Designing a minibinder for a PASTA domain

The target is a PASTA domain-containing protein from Actinomycetota, possibly just one domain of it.

Target sequence: MAVAPPAADVPNVIGLTEAEAKQTATGLGFGVDVEIVQNPEPDGEQRPGRVWAQDPSPDTPGDGIDTVRLRVNPEPEPEPDPEDD

Its binding site combines a helix face (Glu20, Gln23, Thr24, Gly27 and Leu28), loop residues including Pro6, Ala7, Asp9, Pro11, Asn12, Leu16 and Thr17, and Arg50 on a strand. The binder is an 80-residue helical protein, and every replacement is made in it, always starting from the best design so far.

Starting binder: SIRREVERFTRELERRKGRGRRRILVGNAINALRKADSPERILRISENLIRVLEASEDGDPDVIRSIRDFYRRIRALAAQ

All structures and binding outcomes here are computed predictions, not measurements.

Suppose aspartate stands in place of Asn28 and threonine in place of Asn48. Asn28 touches target Pro11 and Thr24 and hydrogen-bonds to the Asn12 backbone, while Asn48 hydrogen-bonds to target Gln23 and touches Gly27. Is the binder poorer? Yes, far poorer by prediction, and no reliable pose emerges. Lost amide hydrogen bonds may be responsible, but neither replacement is isolated.

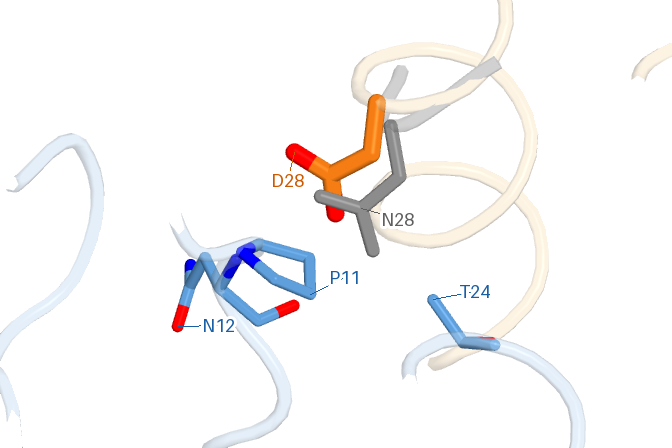
Aspartate in place of Asn28, overlaid on the earlier pose by target Pro11, Asn12 and Thr24, with the old side chain gray, the new orange and target residues blue. Only one of the repeated predictions is pictured each time, with dashes for its possible hydrogen bonds; some don't hold up in repeat predictions, and the text doesn't count them.

What would you expect from threonine in place of Ile24, which rests on target Leu16, and tyrosine in place of Ala32, which grazes target Leu28? Predicted binding weakens greatly, and the binder's placement is uncertain. Threonine may cover the leucine poorly, or tyrosine may be too bulky.

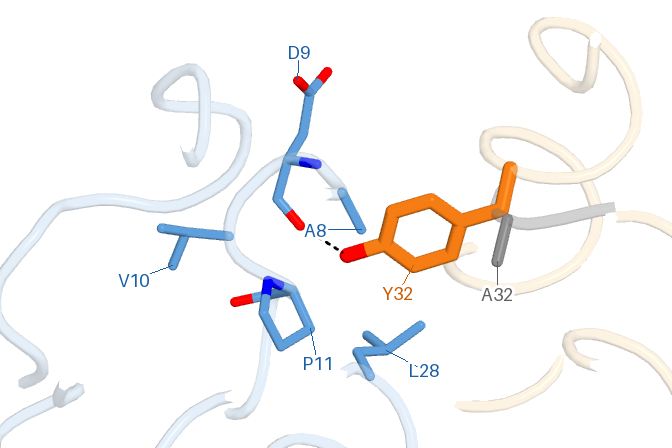
Tyrosine in place of Ala32, near target Asp9, Pro11 and Leu28.

Does glutamine in place of Val52, which lies against target Gln23, favour or disfavour binding? It does neither appreciably in the prediction, and valine stays. Glutamine still touches Gln23 and hydrogen-bonds to target Thr24 and the Glu20 backbone. Losses elsewhere may offset this: binder Arg41 releases target Pro6, and binder Asn48 leaves target Gly27.

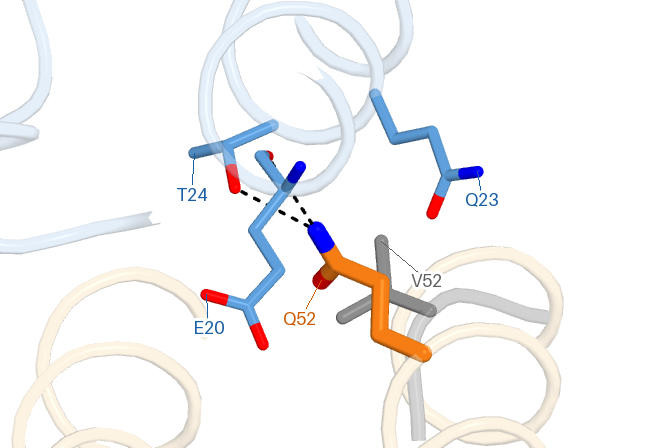
Glutamine in place of Val52, beside target Glu20, Gln23 and Thr24.

What verdict would you give phenylalanine in place of Leu25, which sits against target Leu16 and Glu20? Unfavourable: predicted binding falls steeply, with no dependable pose. The rigid ring is probably too large for the space that leucine fills.

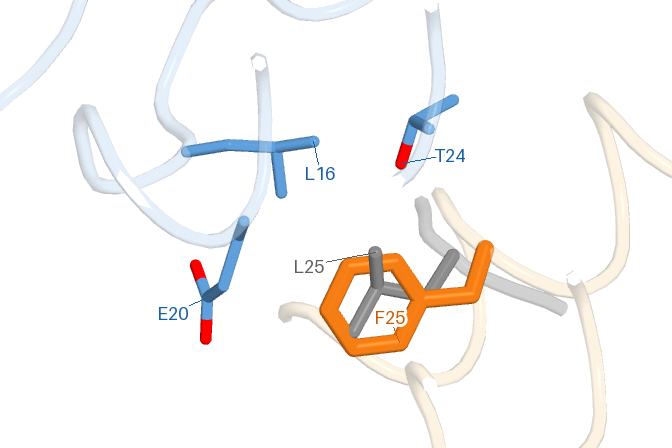
Phenylalanine in place of Leu25, beside target Leu16, Glu20 and Thr24.

Would a design with glutamine in place of Arg22, a second-helix residue without steady target contact, beat the starting design? Most likely yes, by a wide predicted margin, and it becomes the best design so far. Glutamine makes no lasting contact either, although binder Val52 now reaches target Glu20. Removing a charge from an arginine-rich stretch may ease repulsion within the helix.

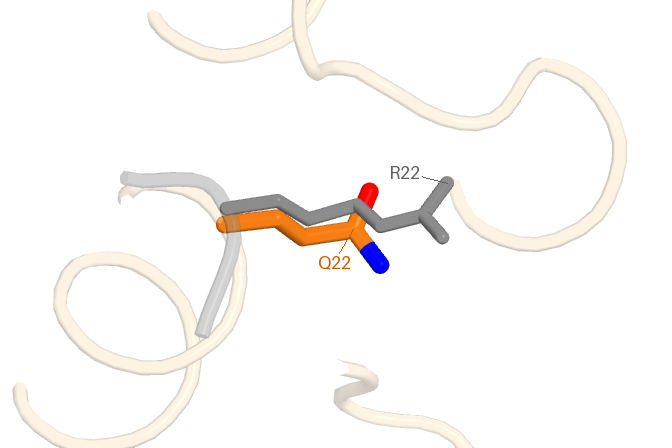
Glutamine in place of Arg22, with no target residue nearby.

Suppose the binder has tryptophan in place of Ile24, which touches target Leu16, and serine in place of Asn48, which meets target Gly27 and hydrogen-bonds to Gln23's side chain and backbone. Does it bind less well? Yes, much less well by prediction, and no convincing complex forms. Tryptophan may crowd the target loop, or serine may be too short to reach Gln23.

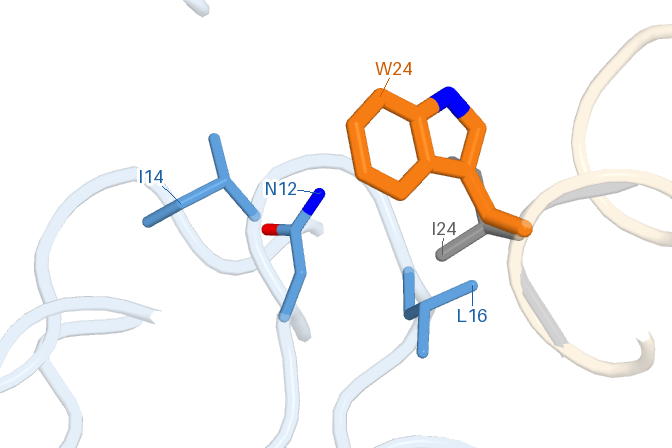
Tryptophan in place of Ile24, overlaid on the earlier pose by target Asn12, Ile14 and Leu16.

What, if anything, follows from serine in place of Ile24, the neighbour of target Leu16, and threonine in place of Val52, which meets target Glu20 and Gln23? Binding is expected to weaken sharply, and the pose is unresolved. Both replacements put hydroxyl groups where hydrocarbon meets the target, so either could spoil the packing.

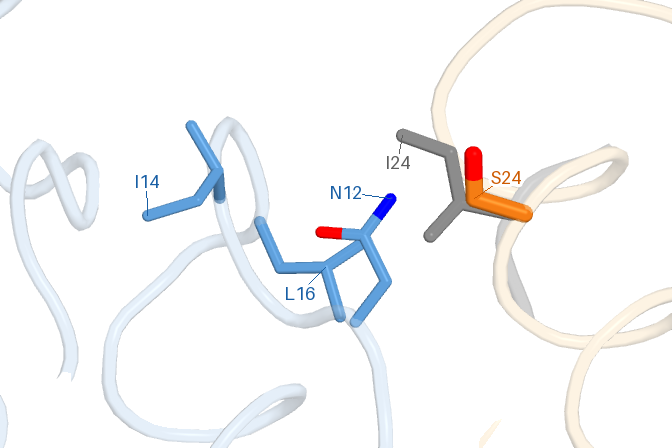
Serine in place of Ile24, overlaid on the earlier pose by target Asn12, Ile14 and Leu16.

Binder Arg21 lies across target Leu16, Thr17, Glu20 and the like-charged Arg50, forming a salt bridge with Glu20. Does glutamine in place of Arg21 help or hinder? It strongly hinders predicted binding. Glutamine retains only Leu16 and Glu20, while binder Asn28 adds packing against target Asn12. Losing the salt bridge and arginine's reach apparently outweighs any relief from repulsion.

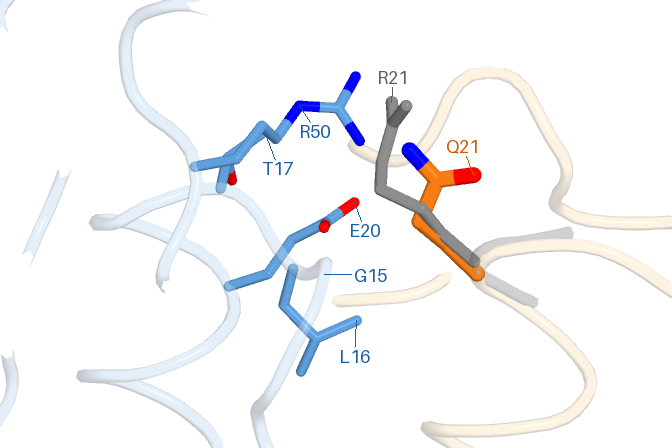
Glutamine in place of Arg21, near target Leu16, Thr17, Glu20 and Arg50.

How would you judge lysine in place of Arg41, which hydrogen-bonds to the target's Pro6 backbone, with threonine in place of Ile45, which brushes target Leu28? Unfavourably: modelled binding goes down. Lysine keeps the hydrogen bond, but threonine has no steady contact. The lost nonpolar touch may matter, though lysine could share the blame.

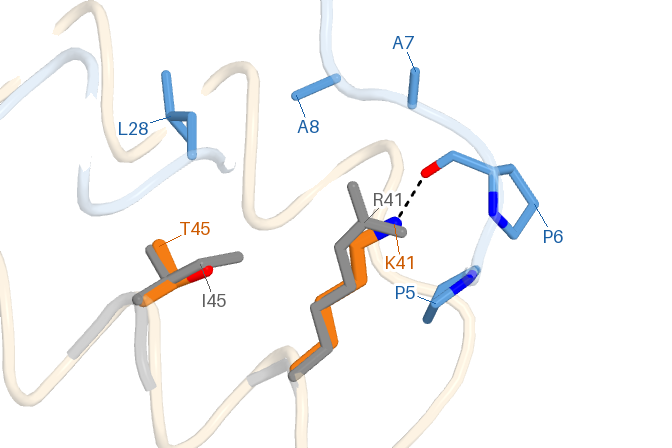
Lysine in place of Arg41 and threonine in place of Ile45, near target Pro6, Ala7 and Leu28.

Binder Lys35 forms a salt bridge with target Asp9, and binder Asp37 skims target Pro5 and Pro6. Would glutamate in place of Lys35 and serine in place of Asp37 beat the best design so far? Probably not; the prediction falls far short. Neither new residue holds the target, and the binder sits differently. Reversing the charge opposite Asp9 is a plausible cause, though it is not tested alone.

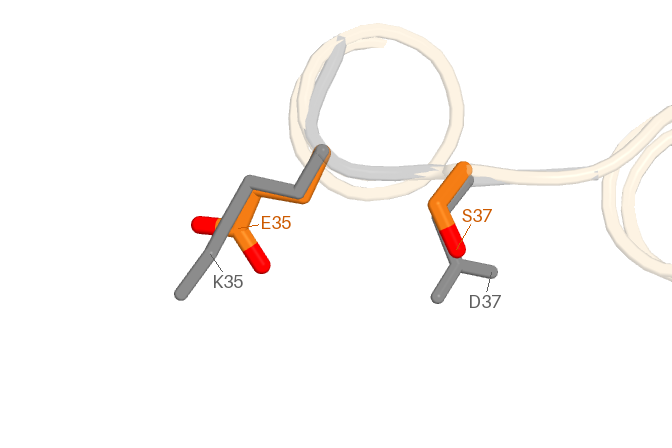
Glutamate in place of Lys35 and serine in place of Asp37, with the old binder overlaid on the new pose.

Suppose valine stands in place of Ile67, a fourth-helix residue with no regular target contact. Is the binder poorer? No, it is predicted to be about as good, and the replacement is not adopted. Valine also stays off the target, and new packing between binder Asn28 and target Asn12 brings no evident gain.

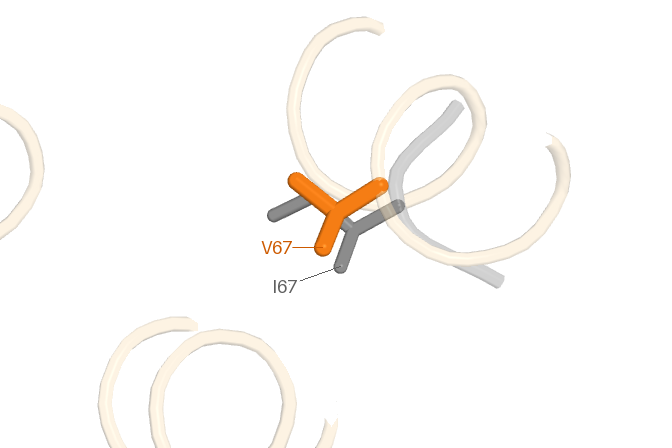
Valine in place of Ile67, with no target residue nearby.

What would you expect from aspartate in place of Glu5 in the first helix and glycine in place of Ala55 in the third, where neither old residue engages the target? Predicted binding strengthens, and both are kept. Neither new residue engages it either, but binder Asn28, Arg41 and Arg51 gain packing against target Asn12, Pro5 and Gln23, respectively. The helices may settle differently, through either replacement.

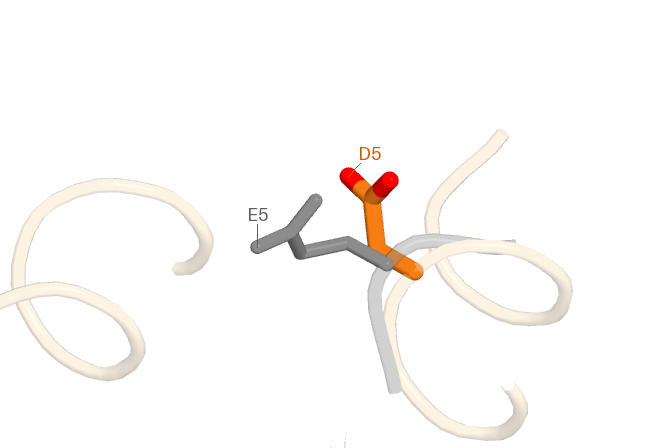
Aspartate in place of Glu5, with no target residue nearby.

Does threonine in place of Asn28, which fits against target Pro11, Asn12 and Thr24, favour or disfavour binding? It heavily disfavours predicted binding, leaving no trustworthy pose. The shorter, branched side chain probably cannot reproduce asparagine's hydrogen bond to the Asn12 backbone. The aspartate tried earlier also lacks that amide.

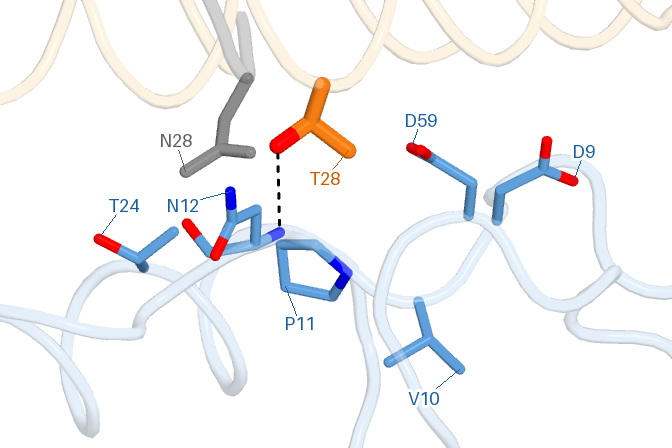
Threonine in place of Asn28, near target Pro11, Asn12 and Thr24.

Binder Asn48 hydrogen-bonds to target Gln23 and touches Gly27, and binder Arg51 leans on the same Gln23. What is your verdict on phenylalanine in place of Asn48 with proline in place of Arg51? Unfavourable: computed binding declines. The ring covers target Thr24, Gly27 and Leu28, proline makes no lasting contact, and binder Ser56 loses its packing against target Glu20. The ring's contacts may not repay the lost hydrogen bonds, and proline may distort the helix.

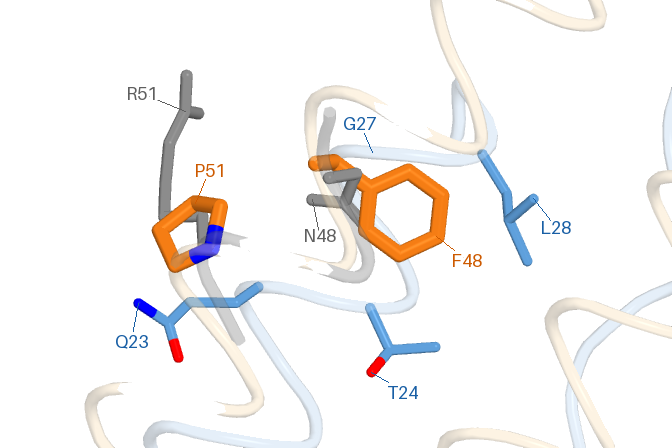
Phenylalanine in place of Asn48 and proline in place of Arg51, by target Gln23, Thr24, Gly27 and Leu28.

Would glycine in place of Asn48, the partner of target Gln23 and Gly27, outdo the best design so far? Probably not; it is predicted to be far weaker. Glycine has no hold on the target, and binder Arg41 slips off target Pro5. This lone replacement suggests that the asparagine's contacts matter, although glycine may also loosen the helix.

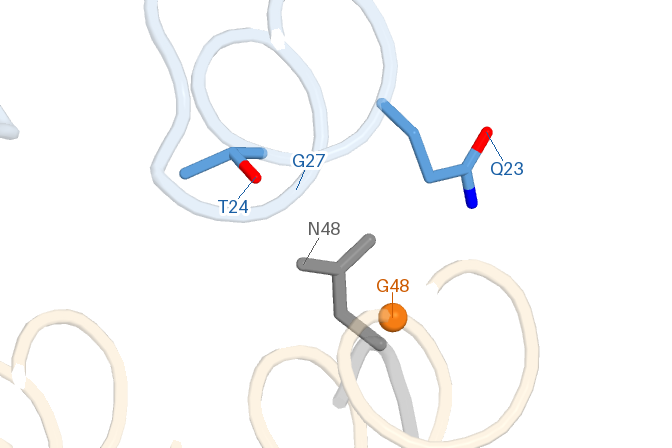
Glycine in place of Asn48, opposite target Gln23, Thr24 and Gly27.

Suppose valine in place of Ile67, still clear of the target, is tried with Asp5 and Gly55 now in the binder. Does binding suffer? No, the prediction is about level, and the best design so far stands. Valine gains no contact, and losing one carbon here seems tolerable.

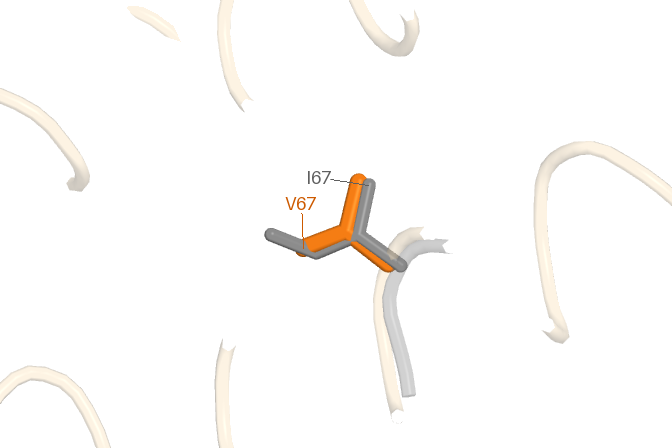
Valine in place of Ile67, with no target residue in view.

What might glutamate in place of Asp58, in a loop, do together with valine in place of Ile67, when neither old residue steadily touches the target? The pair strengthens predicted binding and is carried forward. The contacts do not explain this: neither new residue gains any, and binder Arg41 and Arg51 lose their packing against target Pro5 and Gln23. Since valine alone is neutral, glutamate or the combination is probably responsible.

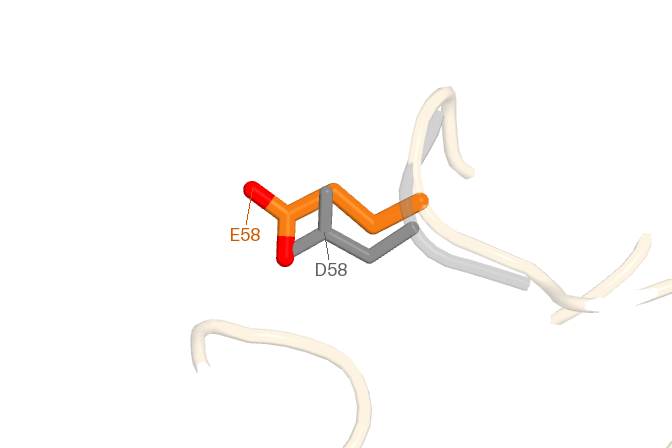
Glutamate in place of Asp58, with no target residue nearby.

Binder Arg21 pairs with target Glu20 and spans Leu16, Thr17 and Arg50, while binder Ala32 just reaches target Leu28. Do tyrosine in place of Arg21 and glycine in place of Ala32 favour or disfavour binding? They greatly disfavour it in the model, which cannot place the binder reliably. Like glutamine, tyrosine cannot form the salt bridge, and glycine may also weaken the helix.

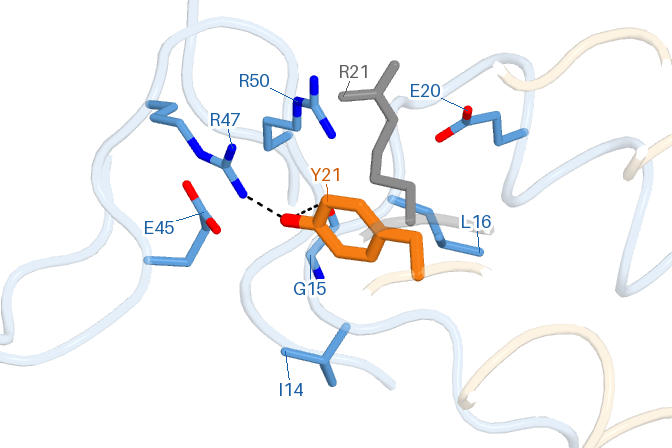
Tyrosine in place of Arg21, near target Leu16, Glu20 and Arg50.

How would you rate valine in place of Leu25, which touches target Leu16 and Glu20, with phenylalanine in place of Ile45, which grazes target Leu28? Neutral: predicted binding is roughly flat, and the pair is not kept. Valine holds only Leu16, while phenylalanine settles against Leu28. Binder Asn48 trades packing against target Gln23 for a hydrogen bond to the Thr24 backbone, and binder Arg51 regains Gln23. Gains and losses may cancel.

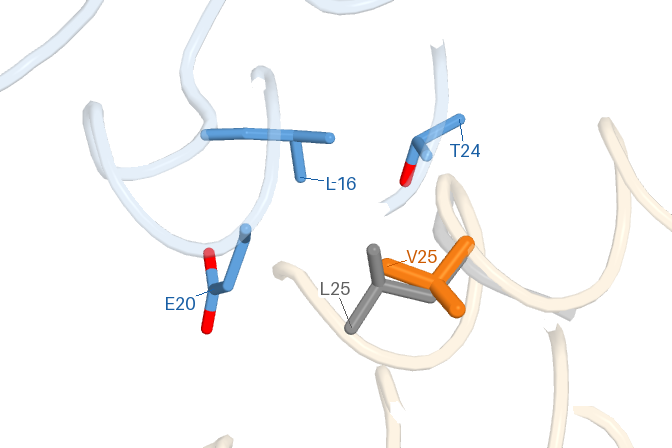
Valine in place of Leu25, beside target Leu16, Glu20 and Thr24.

The best design overall carries aspartate in place of Glu5, glutamine in place of Arg22, glycine in place of Ala55, glutamate in place of Asp58 and valine in place of Ile67. It is predicted to bind far better than the starting design, and its interface is modelled with confidence.

Final binder: SIRRDVERFTRELERRKGRGRQRILVGNAINALRKADSPERILRISENLIRVLEGSEEGDPDVIRSVRDFYRRIRALAAQ

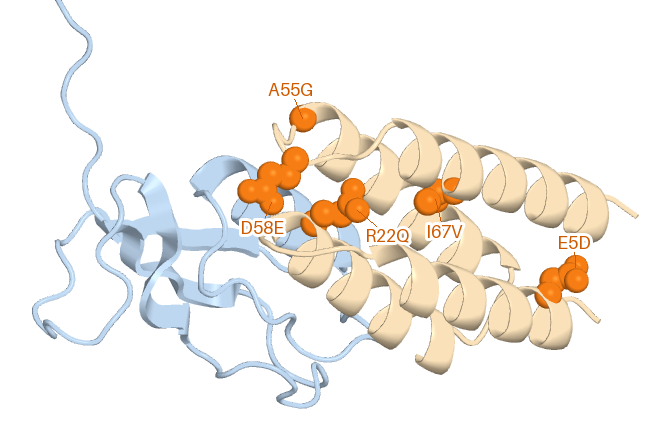
The final complex, with the target pale blue, the binder pale orange and side chains that differ from the start as orange spheres.

For this target, the predictions favour an interface carried by the binder's second and third helices, with the gains coming from replacements outside the direct contacts. On the second helix, they favour arginine at 21 to pair with target Glu20, moderately sized aliphatic residues at 24 and 25 to cover target Leu16, asparagine at 28 for the target's Asn12 backbone, and lysine at 35 opposite target Asp9. On the third, they favour asparagine at 48 to hydrogen-bond with target Gln23, while 52 accepts valine or glutamine. Binder Arg41 against target Ala7 and binder Ser56, hydrogen-bonded to target Glu20, complete the interface.

Single replacements argue against removing the charge at binder position 21, putting a ring at 25, or giving up the asparagines at 28 and 48. Paired replacements argue, less certainly, against polar or very bulky residues at 24, an acid at 35 and proline at 51.